# Minibinder variants against PTS sugar transporter subunit IIB

The target was subunit IIB of a PTS sugar transporter, part of the bacterial system that phosphorylates sugars during uptake. The binder, an 82-residue minibinder, addressed a largely helical site on it.

Target sequence: MYILLCCAAGMSTSMVVRKMQEEAMKQGKDYKIKAVDSELVKLEIKNADVVLIGPQVKYLFPAVQFLAKSYDIPVAIIEQRDYGMCDGLKVLKQAEQLVLA

Starting binder sequence: SIAKAFLGKFKGMPRVRNQLRILGHAIKKQWEDDEDEARKSAKIILKMIAEDNGLSFSKLAPYLDDFVKYILALRPGDDDDN

The predicted pose of the binder on its target:
Amino acid sequence: MYILLCCAAGMSTSMVVRKMQEEAMKQGKDYKIKAVDSELVKLEIKNADVVLIGPQVKYLFPAVQFLAKSYDIPVAIIEQRDYGMCDGLKVLKQAEQLVLA
Amino acid sequence: SIAKAFLGKFKGMPRVRNQLRILGHAIKKQWEDDEDEARKSAKIILKMIAEDNGLSFSKLAPYLDDFVKYILALRPGDDDDN
Repeated sequence: MYILLCCAAGMSTSMVVRKMQEEAMKQGKDYKIKAVDSELVKLEIKNADVVLIGPQVKYLFPAVQFLAKSYDIPVAIIEQRDYGMCDGLKVLKQAEQLVLA
Repeated sequence: SIAKAFLGKFKGMPRVRNQLRILGHAIKKQWEDDEDEARKSAKIILKMIAEDNGLSFSKLAPYLDDFVKYILALRPGDDDDN
């Protein structure tokens, strides 16, 4: 599964991705987890299974969802508390729930 | 109506008009009456529509305020047929 994060650049984004990767490895899941900025999302989105949007760039949601529609890729905004706490497990579960729905 | 007046400005560009209608409703659904978030989304969407239609953003940028007014005036179940 390829999880694409569209987030603002910074240490919080890198930490969320790292914690998600750690949880996937702990569960024995071979996931690709990558964060990109808003300008790169349209280049990567066709290869993703799910897109998560950082709460600081939530205004991107209608545009990203429109891009994702032609590929039937689910899109959601990461919960503010999960992003702020860098809760990799909850963010990973959010991604998995979107793919199974 | 505000919807008819705004969309009527794009009669010569039917693809742009249709994209503004569809994506304006998507912005309204997401942000409802939150003008600040709707304006941020609207600006990004005007850039995307311009690029998709081979236009510079400078062609659509003057319509940002009107597009935001259009979005905020939308209501659930609005008929947007032209």

Nothing was tested in the lab: all structures and binding effects were model predictions.

At the start, binder helix 2 laid L23 against target F66, I27 and Q30 around target P62, and W31 against target K58 and Y59. Helix 3 ran across target K58, Y59, L60, P62, A63, F66 and L67. Its S41 hydrogen-bonded to the backbone of target Y59, and its E51 formed a salt bridge with target K42. Each variant was built on the best design so far and compared with it.

## Around target Y59 and P62

W31F was predicted to bind far better and became the best design so far. The phenylalanine kept the tryptophan's contacts with target K58 and Y59 and also reached P62, while binder S41 gained packing against Y59. The smaller ring probably fitted more closely against the tyrosine and proline.

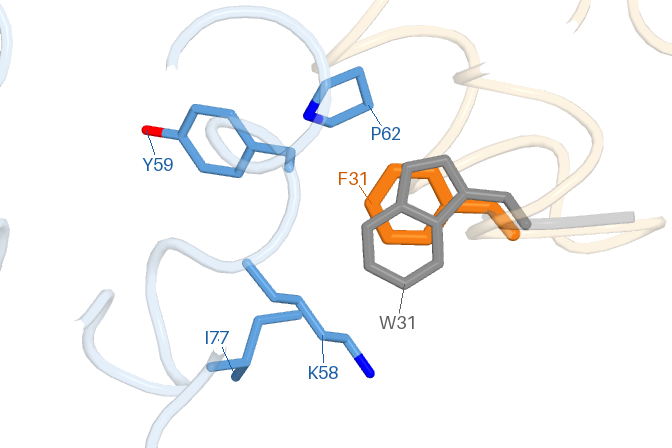
W31F, with the old side chain in gray, the new one in orange, and target K58, Y59, P62 and I77 in blue. In every panel, a dashed line is a polar contact in that particular model; a bond that most other predictions lack is treated as absent in the text.

I27L + F31L ranked far lower. Both original side chains had rested on target P62, and the variant could not be placed reliably on the target. Since leucine is also hydrophobic, shape probably mattered, though neither replacement was tested alone.

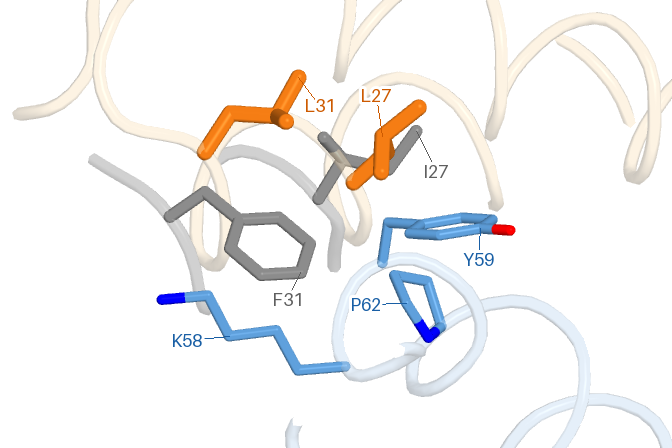
I27L + F31L beside target K58, Y59 and P62.

K40E was predicted to be very harmful. The glutamate lay against target Y59 as the lysine had, so the contacts did not explain the drop. Reversing the charge near binder E37 may have been unfavorable.

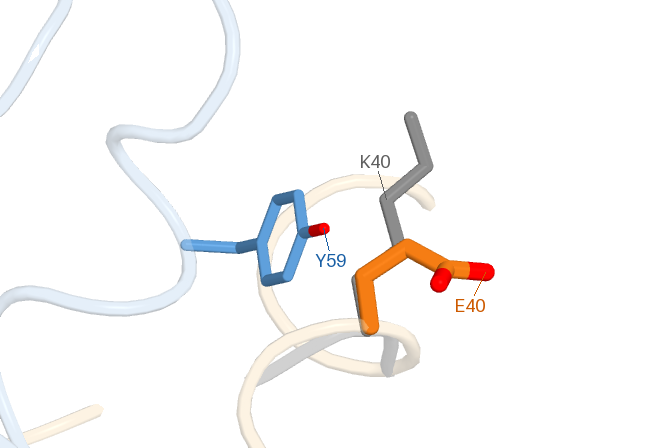
K40E beside target Y59.

## Around target A63 and F66

With A26F + E51M, predicted affinity fell sharply. Binder A26 had only grazed target P62, E51 had paired with target K42, and the variant gave no dependable bound structure. Crowding by the new ring or loss of the charge pair could have been responsible.

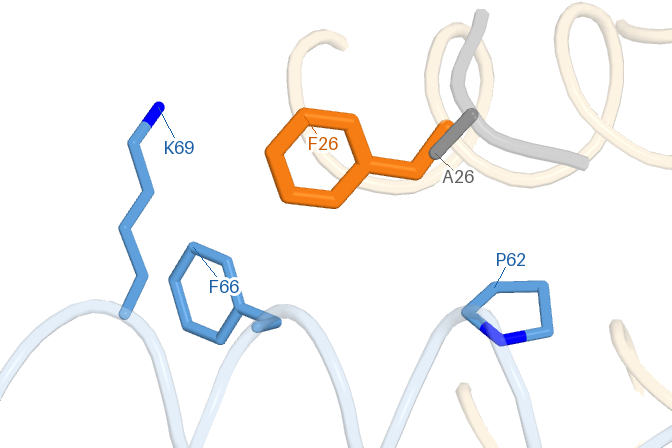
A26F near target P62, F66 and K69.

L23V was predicted to bind far worse. The leucine had leaned on target F66, and with valine the binder's placement became uncertain. Valine is shorter and less suited to helices, so it may have fallen short of the ring or unsettled helix 2.

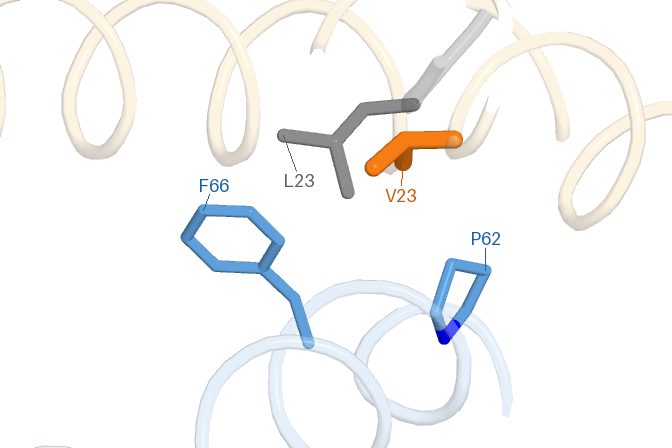
L23V facing target P62 and F66.

K40Y + M48S ranked much lower. Binder Y40 hydrogen-bonded to the backbone of target Y59 and reached P62, but S48 kept only F66 from the methionine's patch of target A63, F66 and L67. Binder F31 also came away from target K58 and Y59, and binder E37 from K58. The lost packing apparently outweighed the new bond.

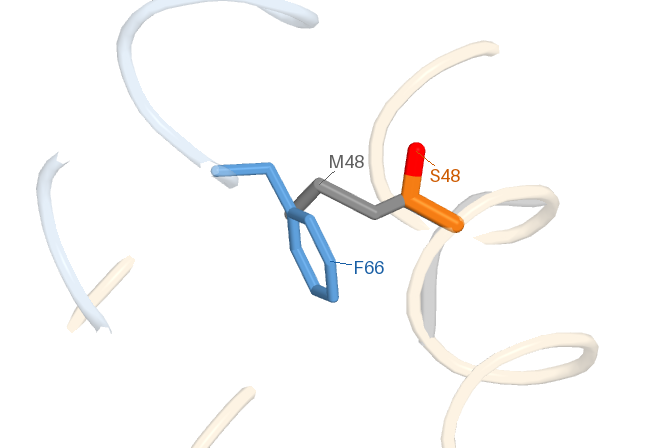
M48S beside target F66, with the old binder laid onto the new pose.

Q30W + M48L was predicted to be strongly harmful. Binder W30 kept the glutamine's contact with target F61 and added I77, while L48 met the same residues as the methionine. Binder E37 lost its contact with target K58, but otherwise the contacts offered little to explain so large a fall.

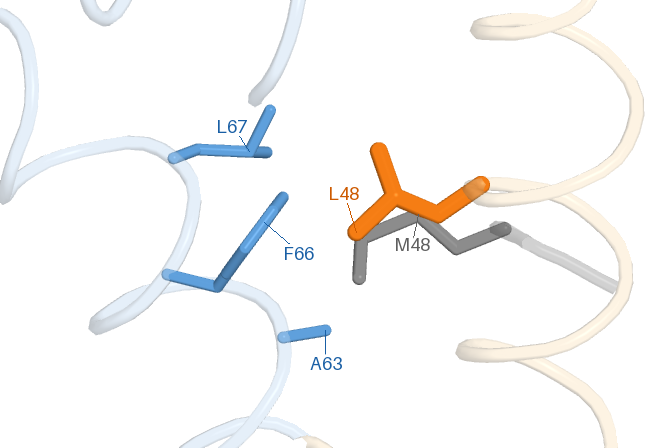
M48L against target A63, F66 and L67.

I45S + D52L was predicted to bind better, and both replacements were carried forward. Binder position 45 gave up its packing against target P62 and A63, leaving the serine just brushing A63. Binder L52 skimmed target F66, where the aspartate had made no lasting contact. Elsewhere, binder Q19 and I22 settled onto F66, and E51 added packing against target K42. The benefit may have come from this reseating of the helices.

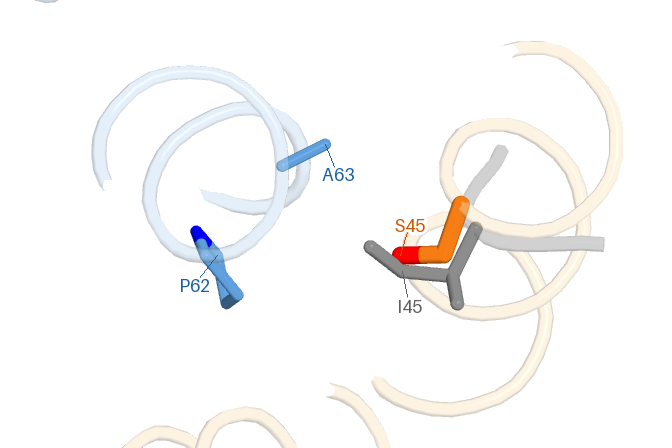
I45S near target P62 and A63.

## Target K42, L60 and their surroundings

E51D ranked about the same and was not kept. The shorter aspartate preserved the salt bridge to target K42 without the glutamate's packing, suggesting that this packing added little.

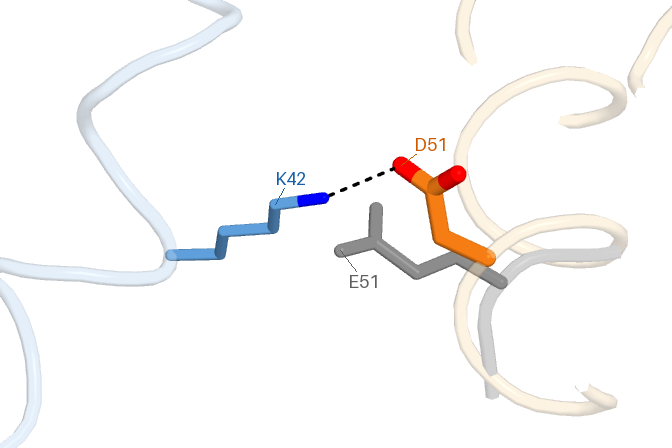
E51D opposite target K42.

Q19N + M48L was predicted to be harmless but no improvement, so the best design so far stood. Binder N19 retained only a faint contact with target F66, and L48 held target A63 but let go of F66. Other binder residues may have covered that ring well enough.

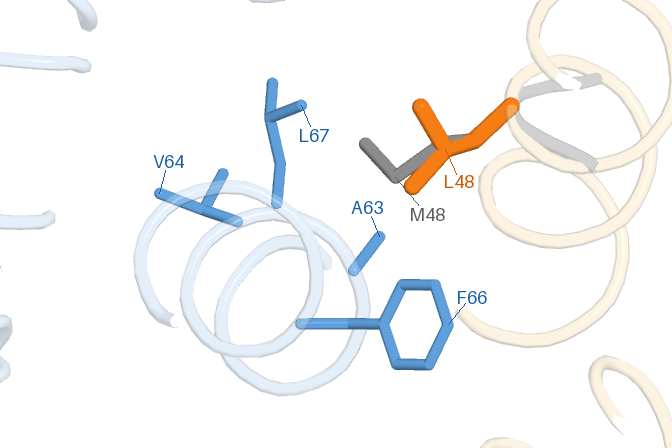
M48L among target A63, V64, F66 and L67.

With I44A + E51Y, predicted affinity rose, giving a new best design so far. Binder A44 stayed on target Y59 but no longer reached L60, and Y51 lay along target K42 without the former salt bridge. Binder K47 formed a new salt bridge to target E39, and binder L23 gained target P62. These gains plausibly outweighed the losses, but neither replacement could be credited alone.

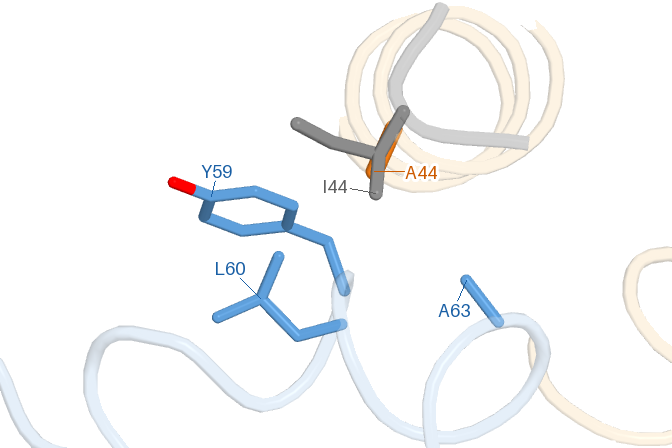
I44A beside target Y59, L60 and A63.

A44M + Y51Q was predicted to bind much worse. Binder position 44 switched from target Y59 to L60, and Q51 still touched target K42. The salt bridge between binder K47 and target E39 disappeared, which may have contributed, as may the loss of the tyrosine ring.

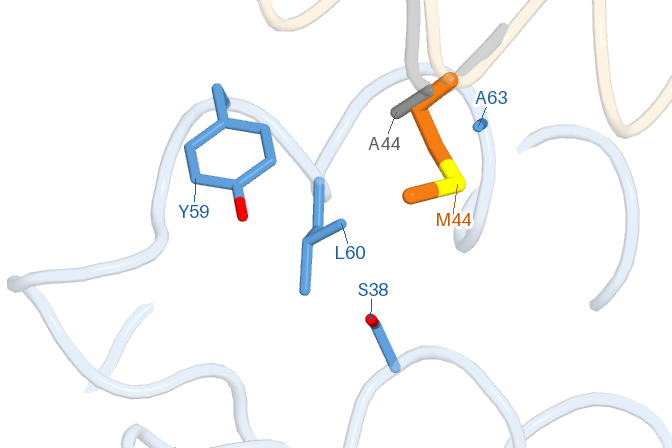
A44M near target S38, Y59, L60 and A63.

E37F + A44Y left predicted affinity about level and was not adopted. Binder F37 met target K58 as the glutamate had. Binder Y44 traded target Y59 for S38, L60, A63 and V64, with a hydrogen bond to the S38 backbone. There thus seemed to be room for a large side chain at 44, although the two replacements may have offset each other.

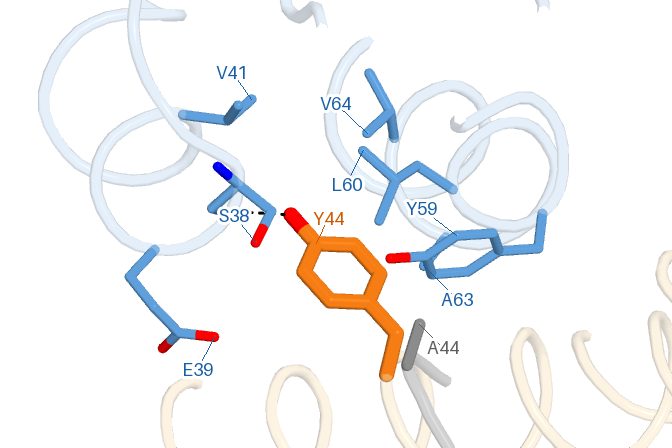
A44Y among target S38, E39, V41, Y59, L60, A63 and V64.

## Along the target face from Y59 to L67

Q19M + K40M ranked lower. Binder M19 kept the glutamine's contact with target F66, whereas M40 lost the lysine's hold on target Y59 and found no stable partner. That loss was the likelier cause, though it was not isolated.

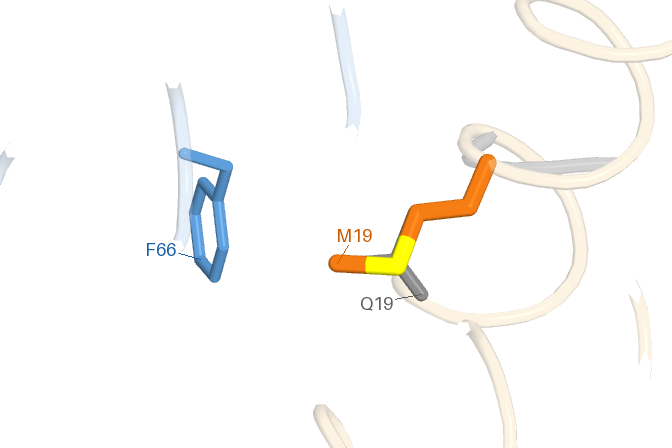
Q19M beside target F66, with the old binder laid onto the new pose.

S41M + M48L was predicted to be harmful. Binder L48 preserved the contacts with target A63 and L67. Binder M41 pressed against target Y59 and P62 but lacked the serine's backbone hydrogen bond. Although binder Q30 gained P62, F31 lost target K58, Y59 and P62, suggesting that the longer side chain at 41 had displaced it.

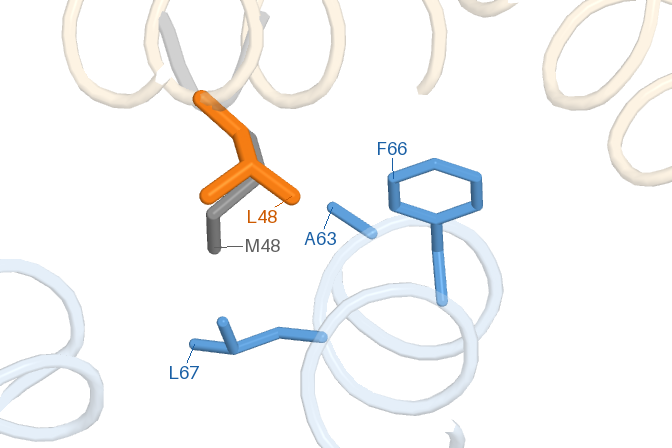
M48L beside target A63, F66 and L67.

With F31E + S41V, predicted affinity fell steeply. Binder E31 hardly reached target Y59, and V41 touched Y59 and P62 without the hydrogen bond. Binder I27, Q30 and E37 lost their previous partners, and new contacts from Q30, Y51 and L52 did not compensate. A charge in place of the ring, together with the missing hydroxyl, probably suited this patch poorly.

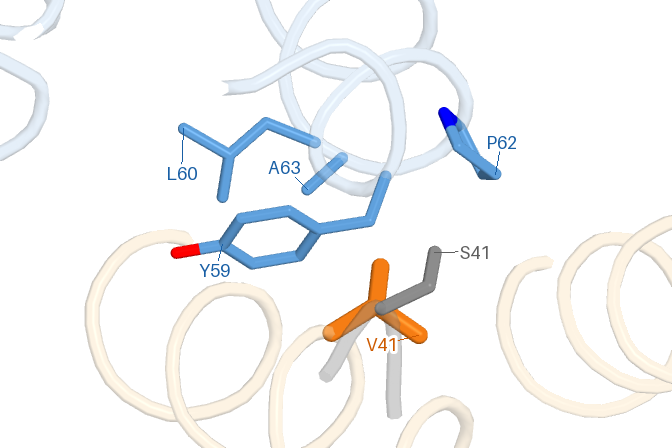
S41V near target Y59, L60, P62 and A63.

## The whole interface

The best design overall carried W31F + I44A + I45S + E51Y + D52L. It was predicted to bind far better than the start, with a confidently modelled interface.

Final binder sequence: SIAKAFLGKFKGMPRVRNQLRILGHAIKKQFEDDEDEARKSAKASLKMIAYLNGLSFSKLAPYLDDFVKYILALRPGDDDDN

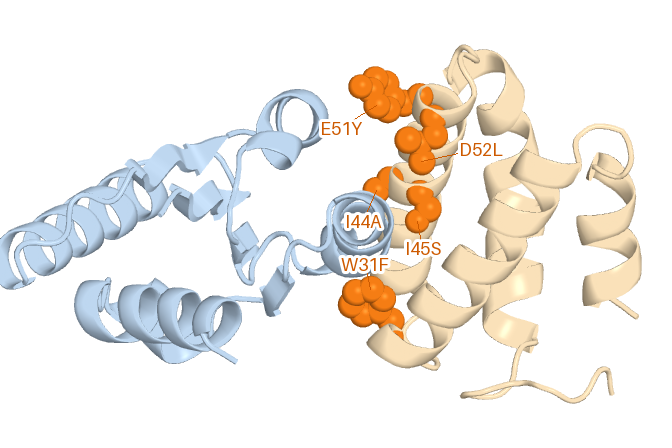
The final complex, with the target in pale blue, the binder in pale orange, and side chains that differ from the start as orange spheres.

Around target K58, Y59 and P62, the predictions favored phenylalanine at binder position 31, supported by I27, K40 and a serine at 41 that could hydrogen-bond to the target backbone. Around target A63, F66 and L67, they favored largely hydrophobic cover from binder I22, L23, M48 and L52, joined by Q19 and with a small residue at 45. At the charged edge, binder K47 paired with target E39 and Y51 lay along target K42. Binder positions 19, 37, 44, 48 and 51 each accepted an alternative in at least one setting.

The clearest things to avoid, each isolated by a single replacement, were tryptophan at binder position 31, glutamate at 40 and valine at 23. Paired replacements also argued against removing the ring at 31, exchanging the lysine at 40, or putting a larger nonpolar side chain at 41. Added contacts elsewhere did not rescue predicted binding when the packing of binder F31 against target Y59 was lost.